# Reading a Mixed Patch: Mutations at a DUF1828 Domain Interface

The site poses a chemical problem: greasy side chains lie among charged ones, so a binder has to bury oil and satisfy charge within a few residues of each other. The target is a DUF1828 domain-containing protein from Neobacillus. Every structure and every outcome described here is computed; none is measured in a laboratory.

Target sequence: MKLKYQYDKEILTISEKQSESDIEITILFRNEESAKHLEAIRIFFDENDIYTDAIFNTYTDNSHQVIVRKDYYIDFILQLFKQTLLKSITWE

Starting binder sequence: SEYLLEKIEEADKIADQVEDILKFVQQEYPGDKERIDVVKSLADSIKEIYDEAEAEGYPEDVLDELEKAEDKIYDAVRKANAANQ

On the target, one helix presents Asp71, Ile74, Asp75, Leu78, Gln79, Phe81 and Lys82. Beside it, a strand runs from Lys87 to Glu92 and includes Ile89 and Trp91, with Met1 and Leu3 close by. The binder is a minibinder of 85 residues that meets this surface mainly with its helices 1 and 2. In the starting model, binder Ile21 lies against Leu78, Phe81 and Lys82, while binder Ile14, Ile46 and Ile49 all touch Trp91. Each mutant below is compared with the parent sequence, meaning the best design at that point.

## 1. R35W with S45F

Is the R35W/S45F mutant predicted to be a stronger binder than the parent sequence?

Prediction: No, weaker, and by a large margin. The parent sequence stays as it is. Both positions are on binder helix 2. In the parent, Arg35 rests on target Phe81 and Thr84 and its side chain hydrogen-bonds to the backbone of Leu86, while Ser45 touches Trp91 and hydrogen-bonds to its backbone. The model finds no reliable placement for the mutant, so its new contacts can't be read. A plausible inference is that two bulky, nonpolar rings can't replace these polar links, though the pair can't be separated.

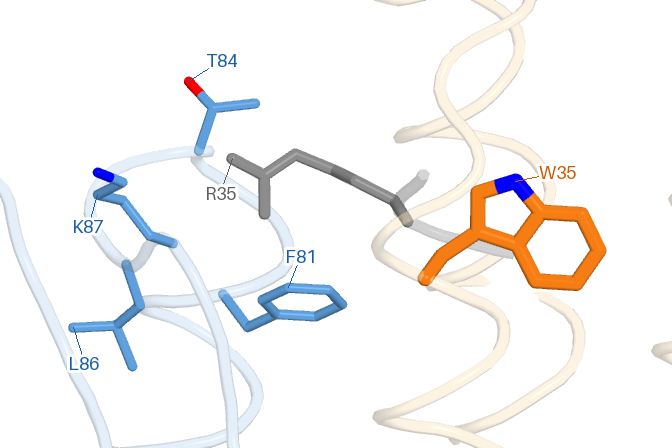
Close-up of R35W, with the old side chain in gray, the new one in orange and target residues Phe81, Thr84, Leu86 and Lys87 in blue. In every panel, a dashed line is a polar contact in that particular model; the text follows the consensus of the predictions, so the two can differ.

## 2. Q17N with S45Q

Is Q17N, made together with S45Q, expected to be affinity-enhancing or affinity-reducing?

Prediction: Expected to be neither; the mutant comes out about level, and the parent sequence is kept. On helix 1, Gln17 hydrogen-bonds to target Asp75 and Gln79 and touches Leu78; the shorter Asn17 keeps only the Leu78 contact. On helix 2, Gln45 preserves both the packing on Trp91 and the hydrogen bond to its backbone. Arg35 also gains a hydrogen bond to the backbone of Phe81, while Ile14 loses Ile74. These exchanges may roughly cancel, since both mutations swap one polar, uncharged side chain for another.

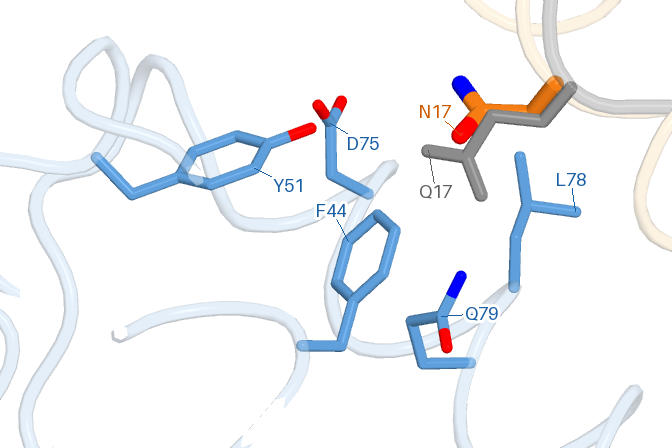
Close-up of Q17N, with target residues Phe44, Tyr51, Asp75, Leu78 and Gln79.

## 3. R35T with S45V

Would you kindly tell me whether the R35T/S45V mutant is a gain or a loss for binding, in your view?

Prediction: Seemingly a loss, and a large one, so the parent sequence is unchanged. The same two helix 2 positions are involved, and again the model gives no trustworthy pose. What is at stake is Arg35's reach to Phe81, Thr84 and the Leu86 backbone, and Ser45's hydrogen bond to the Trp91 backbone. Thr is much smaller than Arg and uncharged, and Val has no side-chain hydrogen-bonding group, so both links are probably compromised. How much each mutation contributes is unknown.

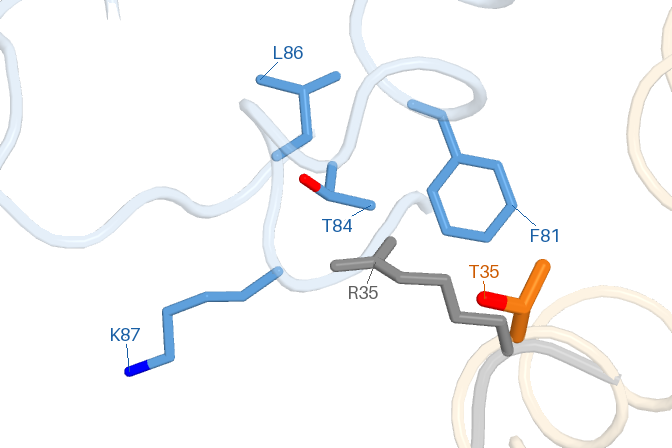
Close-up of R35T, with the mutant laid onto the earlier design's pose, near target residues Phe81, Thr84, Leu86 and Lys87.

## 4. K13Q

Is the K13Q mutant predicted to be a stronger binder than the parent sequence?

Prediction: Yes, stronger. K13Q is carried forward into a new parent sequence. Position 13 is on helix 1, where Lys13 hydrogen-bonds to the backbone of target Asp71 and packs against Ile74. Gln13 does both as well. Nearby, Gln17 picks up a contact with Asp75, while Tyr3 loses Met1 and Ile14 loses Ile74. The contacts don't explain the predicted gain; they show only that a neutral polar side chain can do the work of the charged one here.

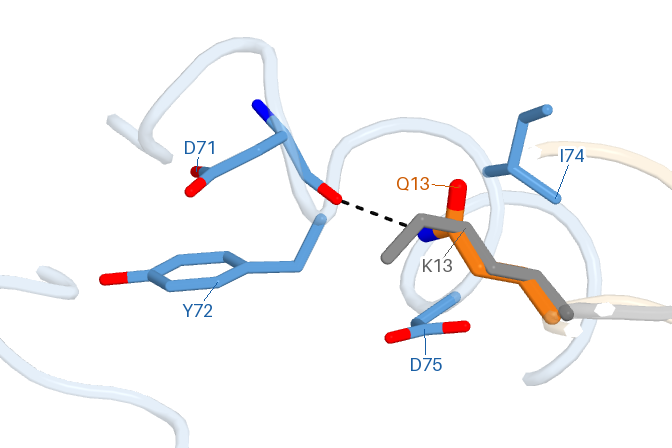
Close-up of K13Q, with target residues Asp71, Tyr72, Ile74 and Asp75.

## 5. F24E

Is F24E expected to be affinity-enhancing or affinity-reducing?

Prediction: Expected to be neither; it is about equal to the parent sequence, which stays in place. Phe24, on helix 1, lies against target Lys82, and Glu24 touches the same residue. Gln13 gains a hydrogen bond to Asp75 and Glu10 a contact with Lys2, but Asp20 gives up its salt bridge with Lys82 and Gln17 its contact with Asp75. An acid suits a lysine by charge; here that benefit may be offset by the loss of Asp20's own salt bridge.

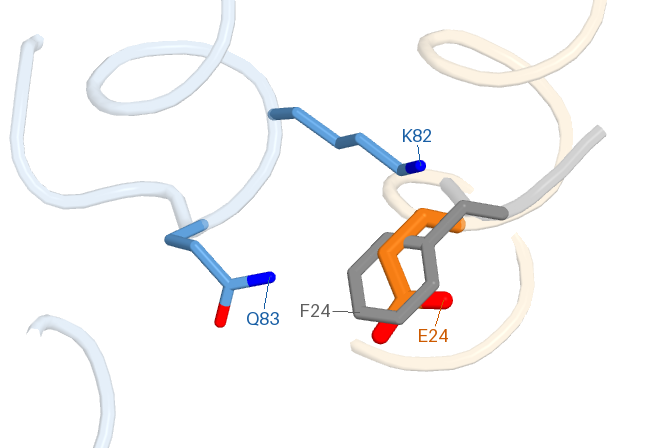
Close-up of F24E, with target residues Lys82 and Gln83.

## 6. K7I with F24E, E48K and V77I

Would you kindly tell me whether the K7I/F24E/E48K/V77I mutant is a gain or a loss for binding, in your view?

Prediction: Seemingly a gain, and all four mutations enter the parent sequence. On helix 1, Lys7 touches target Lys2 and Trp91 and hydrogen-bonds to the backbone of Glu92; Ile7 gives these up and packs on Met1. Glu24 now forms a salt bridge with Lys82. Positions 48, on helix 2, and 77, on helix 3, have no steady target contact before or after. Elsewhere Gln13 bonds to Asp75, while Gln17 loses its hydrogen bonds to Asp75 and Gln79, and Glu10 loses its own to Trp91. F24E alone came out level, so the gain needs something more, but the set doesn't show which mutation supplies it.

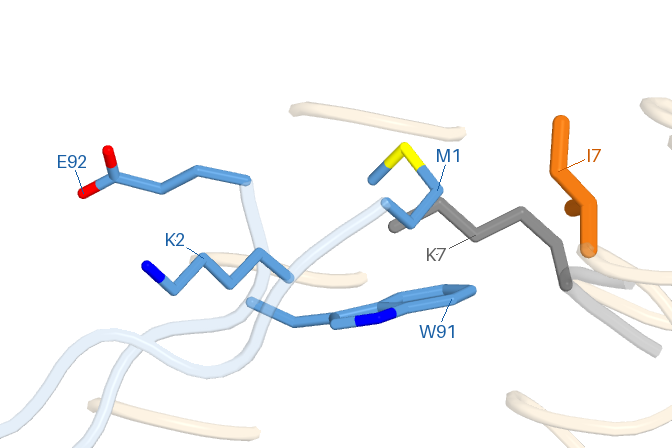
Close-up of K7I, with target residues Met1, Lys2, Trp91 and Glu92.

## 7. I21Y

Is the I21Y mutant predicted to be a stronger binder than the parent sequence?

Prediction: No, roughly equivalent, and the parent sequence is retained. Ile21 sits on helix 1 against target Leu78, Phe81 and Lys82. Tyr21 keeps Leu78 and Lys82 but loses Phe81. Around it, Gln17 takes over contacts with Ile74 and the Asp71 backbone that Gln13 gives up, Glu10 loses Ile74, and Ile7 gains Trp91. Tyr's large aromatic ring can still offer nonpolar surface, which may be why the change is tolerated.

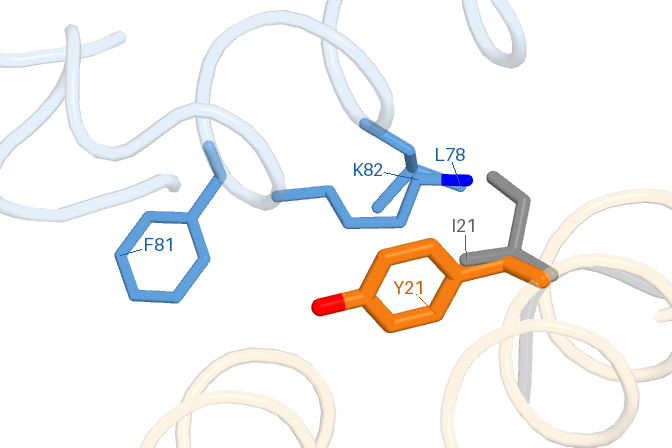
Close-up of I21Y, with the old binder laid onto the new pose, near target residues Leu78, Phe81 and Lys82.

## 8. L42I with I46F

Is L42I, made together with I46F, expected to be affinity-enhancing or affinity-reducing?

Prediction: Expected to be reducing, by a wide margin; neither mutation is kept. Both residues are on helix 2, facing the target strand. Leu42 packs on Ile89, Thr90 and Trp91, whereas Ile42 packs only on Ile89, with a hydrogen bond between its backbone and that of Ile89. Phe46 still touches Trp91, as Ile46 does. The narrower reach of residue 42 may contribute, but the contacts don't account for so large a drop, and the two mutations can't be told apart.

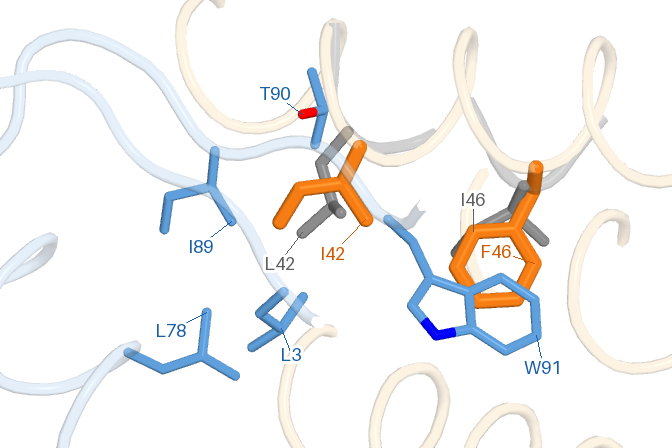
Close-up of L42I and I46F, with target residues Leu3, Leu78, Ile89, Thr90 and Trp91.

## 9. E10L with I21D

Would you kindly tell me whether the E10L/I21D mutant is a gain or a loss for binding, in your view?

Prediction: Seemingly a loss, and a large one; the parent sequence stands. Both positions are on helix 1. Glu10 normally touches target Ile74 and Trp91, and Ile21 touches Leu78, Phe81 and Lys82. In the mutant the whole binder is modelled in a different pose, with Leu10 on Ile89 and Thr90 and Asp21 beside Met1. Asp's charge is a likely poor match for the greasy Leu78 and Phe81, but E10L changes at the same time, so the blame stays shared.

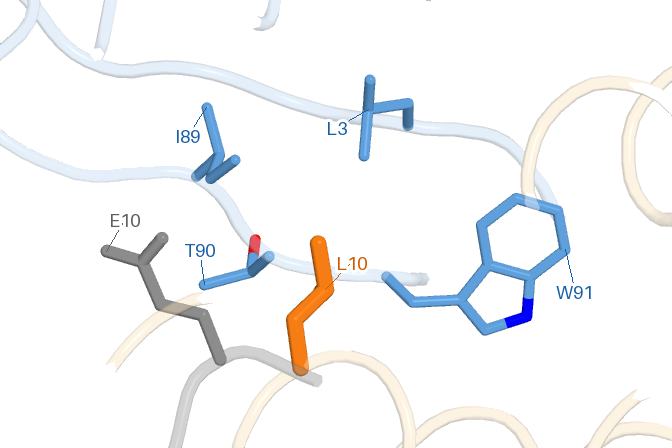
Close-up of E10L, with the old binder laid onto the new pose, near target residues Leu3, Ile89, Thr90 and Trp91.

## 10. I21E

Is the I21E mutant predicted to be a stronger binder than the parent sequence?

Prediction: No, much weaker, so Ile21 remains. This mutation puts an acid at position 21 by itself. Ile21's contacts are target Leu78, Phe81 and Lys82; with Glu21 the model can't place the binder reliably. The likely reason is polarity: a charged side chain is a poor partner for Leu78 and Phe81, and the neighboring Lys82 doesn't appear to make up for it.

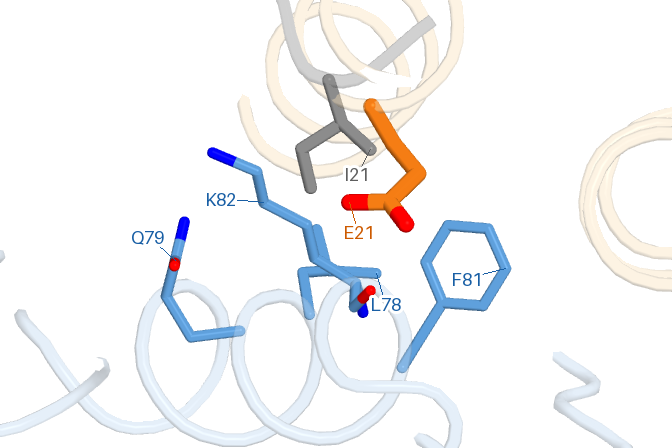
Close-up of I21E, with the mutant laid onto the earlier design's pose, near target residues Leu78, Gln79, Phe81 and Lys82.

## 11. E10A

Is E10A expected to be affinity-enhancing or affinity-reducing?

Prediction: Expected to be reducing, strongly; the parent sequence keeps Glu10. On helix 1, Glu10 packs on target Ile74 and Trp91. Ala10 still touches Trp91 but no longer reaches Ile74. Tyr3, Arg35 and Ser45 gain contacts with Met1, Thr84 and Trp91 respectively, yet the prediction still falls. Ala is smaller and has no charge, so the loss probably reflects what Glu's longer, polar side chain provides.

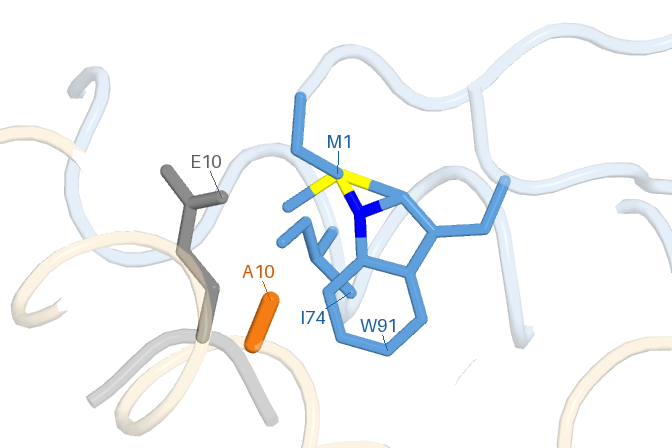
Close-up of E10A, with target residues Met1, Ile74 and Trp91.

## 12. I21L

Would you kindly tell me whether the I21L mutant is a gain or a loss for binding, in your view?

Prediction: Seemingly a loss, and again a large one, leaving the parent sequence as it was. Leu21 still touches target Phe81 and Lys82 but loses Leu78, and neighboring Val18 loses Leu78 too. Ile and Leu are equal in size and similarly greasy, so polarity can't be the reason. The missing Leu78 contacts are a clue, but they don't fully explain the size of the effect.

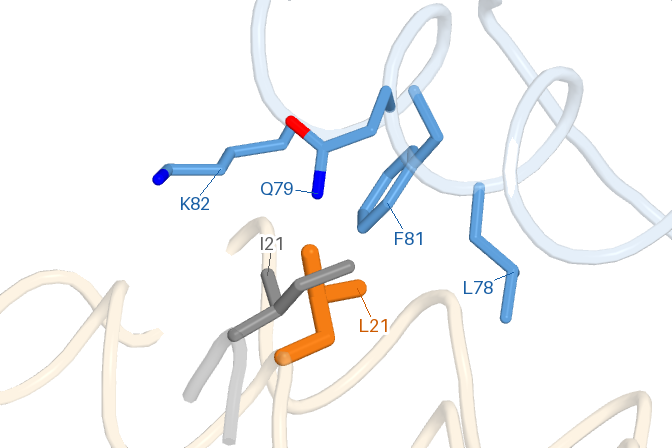
Close-up of I21L, with target residues Leu78, Gln79, Phe81 and Lys82.

## 13. Y3I with I14W, L42I and I49L

Is the Y3I/I14W/L42I/I49L mutant predicted to be a stronger binder than the parent sequence?

Prediction: No, far weaker, and none of the four is adopted. On helix 1, Tyr3 makes only a marginal contact with target Met1, and Ile3 makes none. Trp14 spreads from Ile74 and Trp91 to Leu3, Leu78 and Ile89 as well. On helix 2, Ile42 keeps Ile89 but loses Thr90 and Trp91, while Leu49 adds Trp91 to Met1. Gln13 loses its contacts with Asp75. More greasy contact doesn't bring a better prediction here; Trp14's bulk may strain the fit, but no single mutation can be blamed.

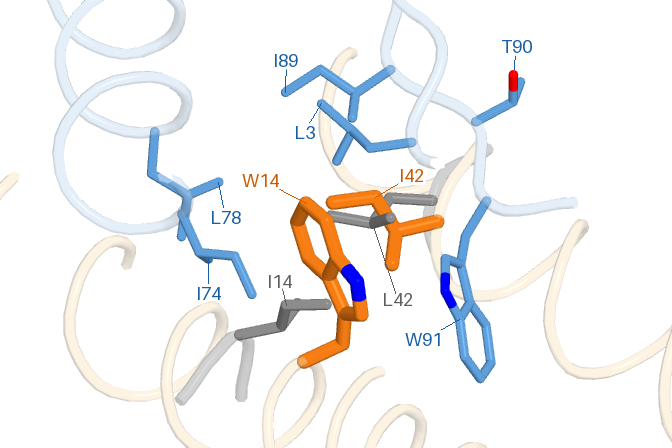
Close-up of I14W and L42I, with target residues Leu3, Ile74, Leu78, Ile89, Thr90 and Trp91.

## 14. E24Q

Is E24Q expected to be affinity-enhancing or affinity-reducing?

Prediction: Expected to be reducing, by a large amount, so Glu24 stays. In the parent sequence, this helix 1 residue packs on target Lys82 and forms a salt bridge with it. With Gln24 the model no longer settles on a dependable pose. Gln is close to Glu in size but neutral, so the lost charge pairing is the natural suspect. Still, Phe24 and Glu24 were level in an earlier parent, so the value of this charge seems to depend on the residues around it.

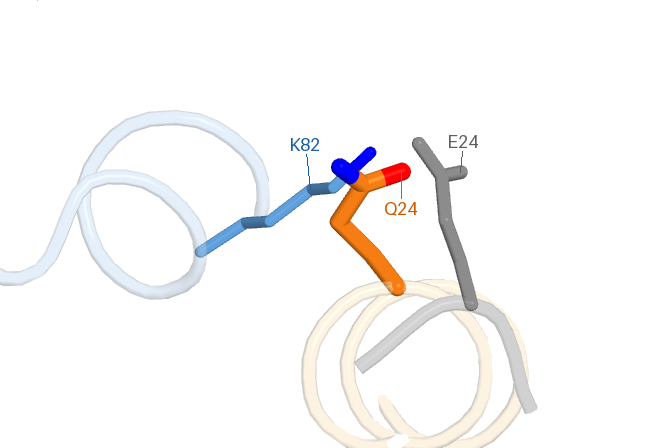
Close-up of E24Q, with the mutant laid onto the earlier design's pose, near target residue Lys82.

## 15. I7K

Would you kindly tell me whether the I7K mutant is a gain or a loss for binding, in your view?

Prediction: Seemingly a loss, and a large one; Ile7 is retained. The mutation restores the starting residue on helix 1. Lys7 regains target Trp91 and Glu92, including a hydrogen bond to the Glu92 backbone, but leaves Met1. Ala11 also loses Trp91, and Gln13 loses Ile74 and its bond to Asp75. Lys7 makes more contacts than Ile7 yet fares worse, perhaps because a nonpolar side chain suits greasy Met1 better than a charged one.

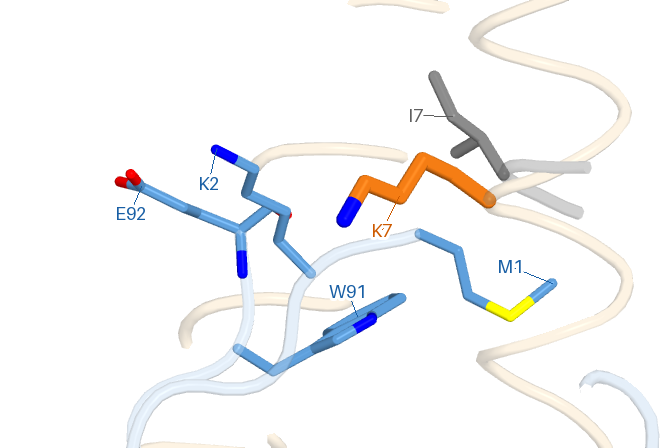
Close-up of I7K, with target residues Met1, Lys2, Trp91 and Glu92.

## 16. I21V with L42F

Is the I21V/L42F mutant predicted to be a stronger binder than the parent sequence?

Prediction: No, much weaker, and the parent sequence holds. Val21, on helix 1, keeps all three of Ile21's target contacts: Leu78, Phe81 and Lys82. Phe42, on helix 2, keeps Ile89 and Trp91, gains Leu3 and loses Thr90. Val is smaller than Ile and Phe bulkier than Leu, so either could disturb the fit, but the contacts don't say which matters.

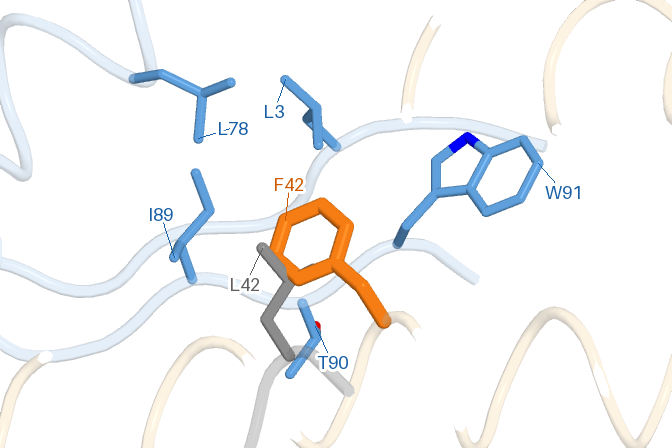
Close-up of L42F, with target residues Leu3, Leu78, Ile89, Thr90 and Trp91.

## 17. I7M with Q17N

Is I7M, made together with Q17N, expected to be affinity-enhancing or affinity-reducing?

Prediction: Expected to be enhancing, and both mutations join the parent sequence. On helix 1, Ile7 touches only target Met1, while Met7 reaches both Met1 and Trp91. Gln17 packs on Asp75 and Leu78; Asn17 keeps both and adds a hydrogen bond to Asp75. Val18 loses Leu78. Met is nonpolar like Ile but longer, which may help it span the two greasy neighbors. The two mutations arrive together, so the credit is shared.

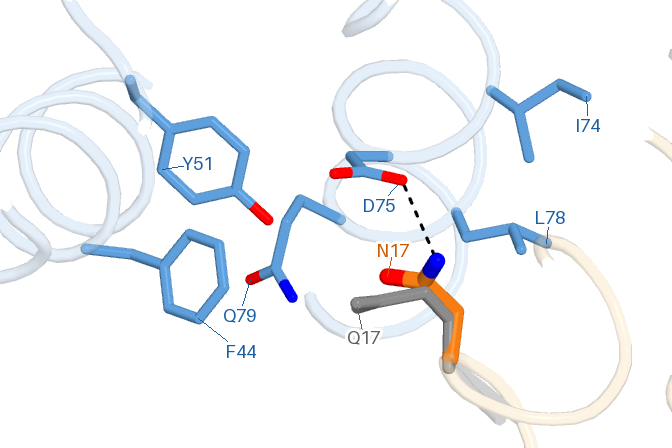
Close-up of Q17N, with target residues Phe44, Tyr51, Ile74, Asp75, Leu78 and Gln79.

## The resulting design

The last mutant is the best design overall, and it is predicted to bind far better than the starting one. It differs from the start by K7M, K13Q, Q17N, F24E, E48K and V77I.

Best binder sequence: SEYLLEMIEEADQIADNVEDILKEVQQEYPGDKERIDVVKSLADSIKKIYDEAEAEGYPEDVLDELEKAEDKIYDAIRKANAANQ

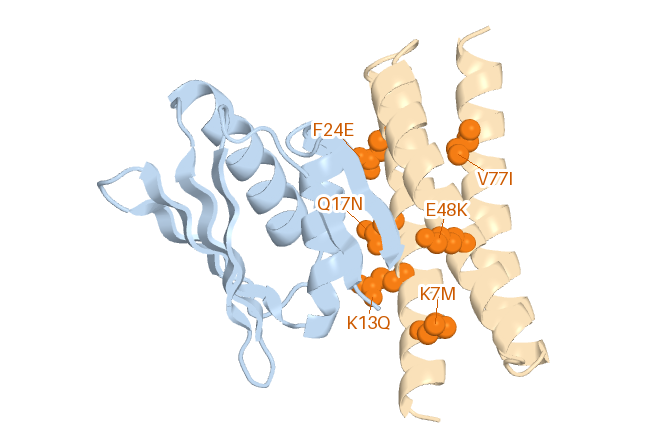
The whole complex, with the target in pale blue, the binder in pale orange and the side chains that differ from the start as orange spheres.

## What this target wants from a binder

The predictions favor a helix 1 that mixes greasy and polar side chains to match the target. Position 21, facing Leu78, Phe81 and Lys82, favors Ile: Tyr is tolerated, while Leu and Glu are each much weaker alone. Asp and Val also appear in weaker mutants, but never by themselves. Position 7, near Met1 and Trp91, favors a nonpolar side chain; Ile does much better than Lys in a direct swap, and Met appears in the best design.

Polar positions matter just as much. Position 10 favors Glu over Ala. Position 13 favors Gln over Lys, for reasons the contacts leave open. Position 17 accepts Gln or Asn near Asp75. Position 24 favors Glu opposite Lys82, and Gln there is much weaker, although Phe was an even match for Glu in an earlier parent.

On helix 2, the safest course is to keep Arg35, Ser45 and Leu42. Every mutant that changes Arg35 or Leu42 is predicted to be far weaker, though always with other mutations alongside. Ser45 tolerates Gln, which keeps the hydrogen bond to the Trp91 backbone, while Val and Phe appear only in poor mutants that also lack Arg35.

What the predictions advise against, then, is an acid at position 21, a lysine at position 7, and the assumption that more greasy bulk or more contacts must mean tighter predicted binding.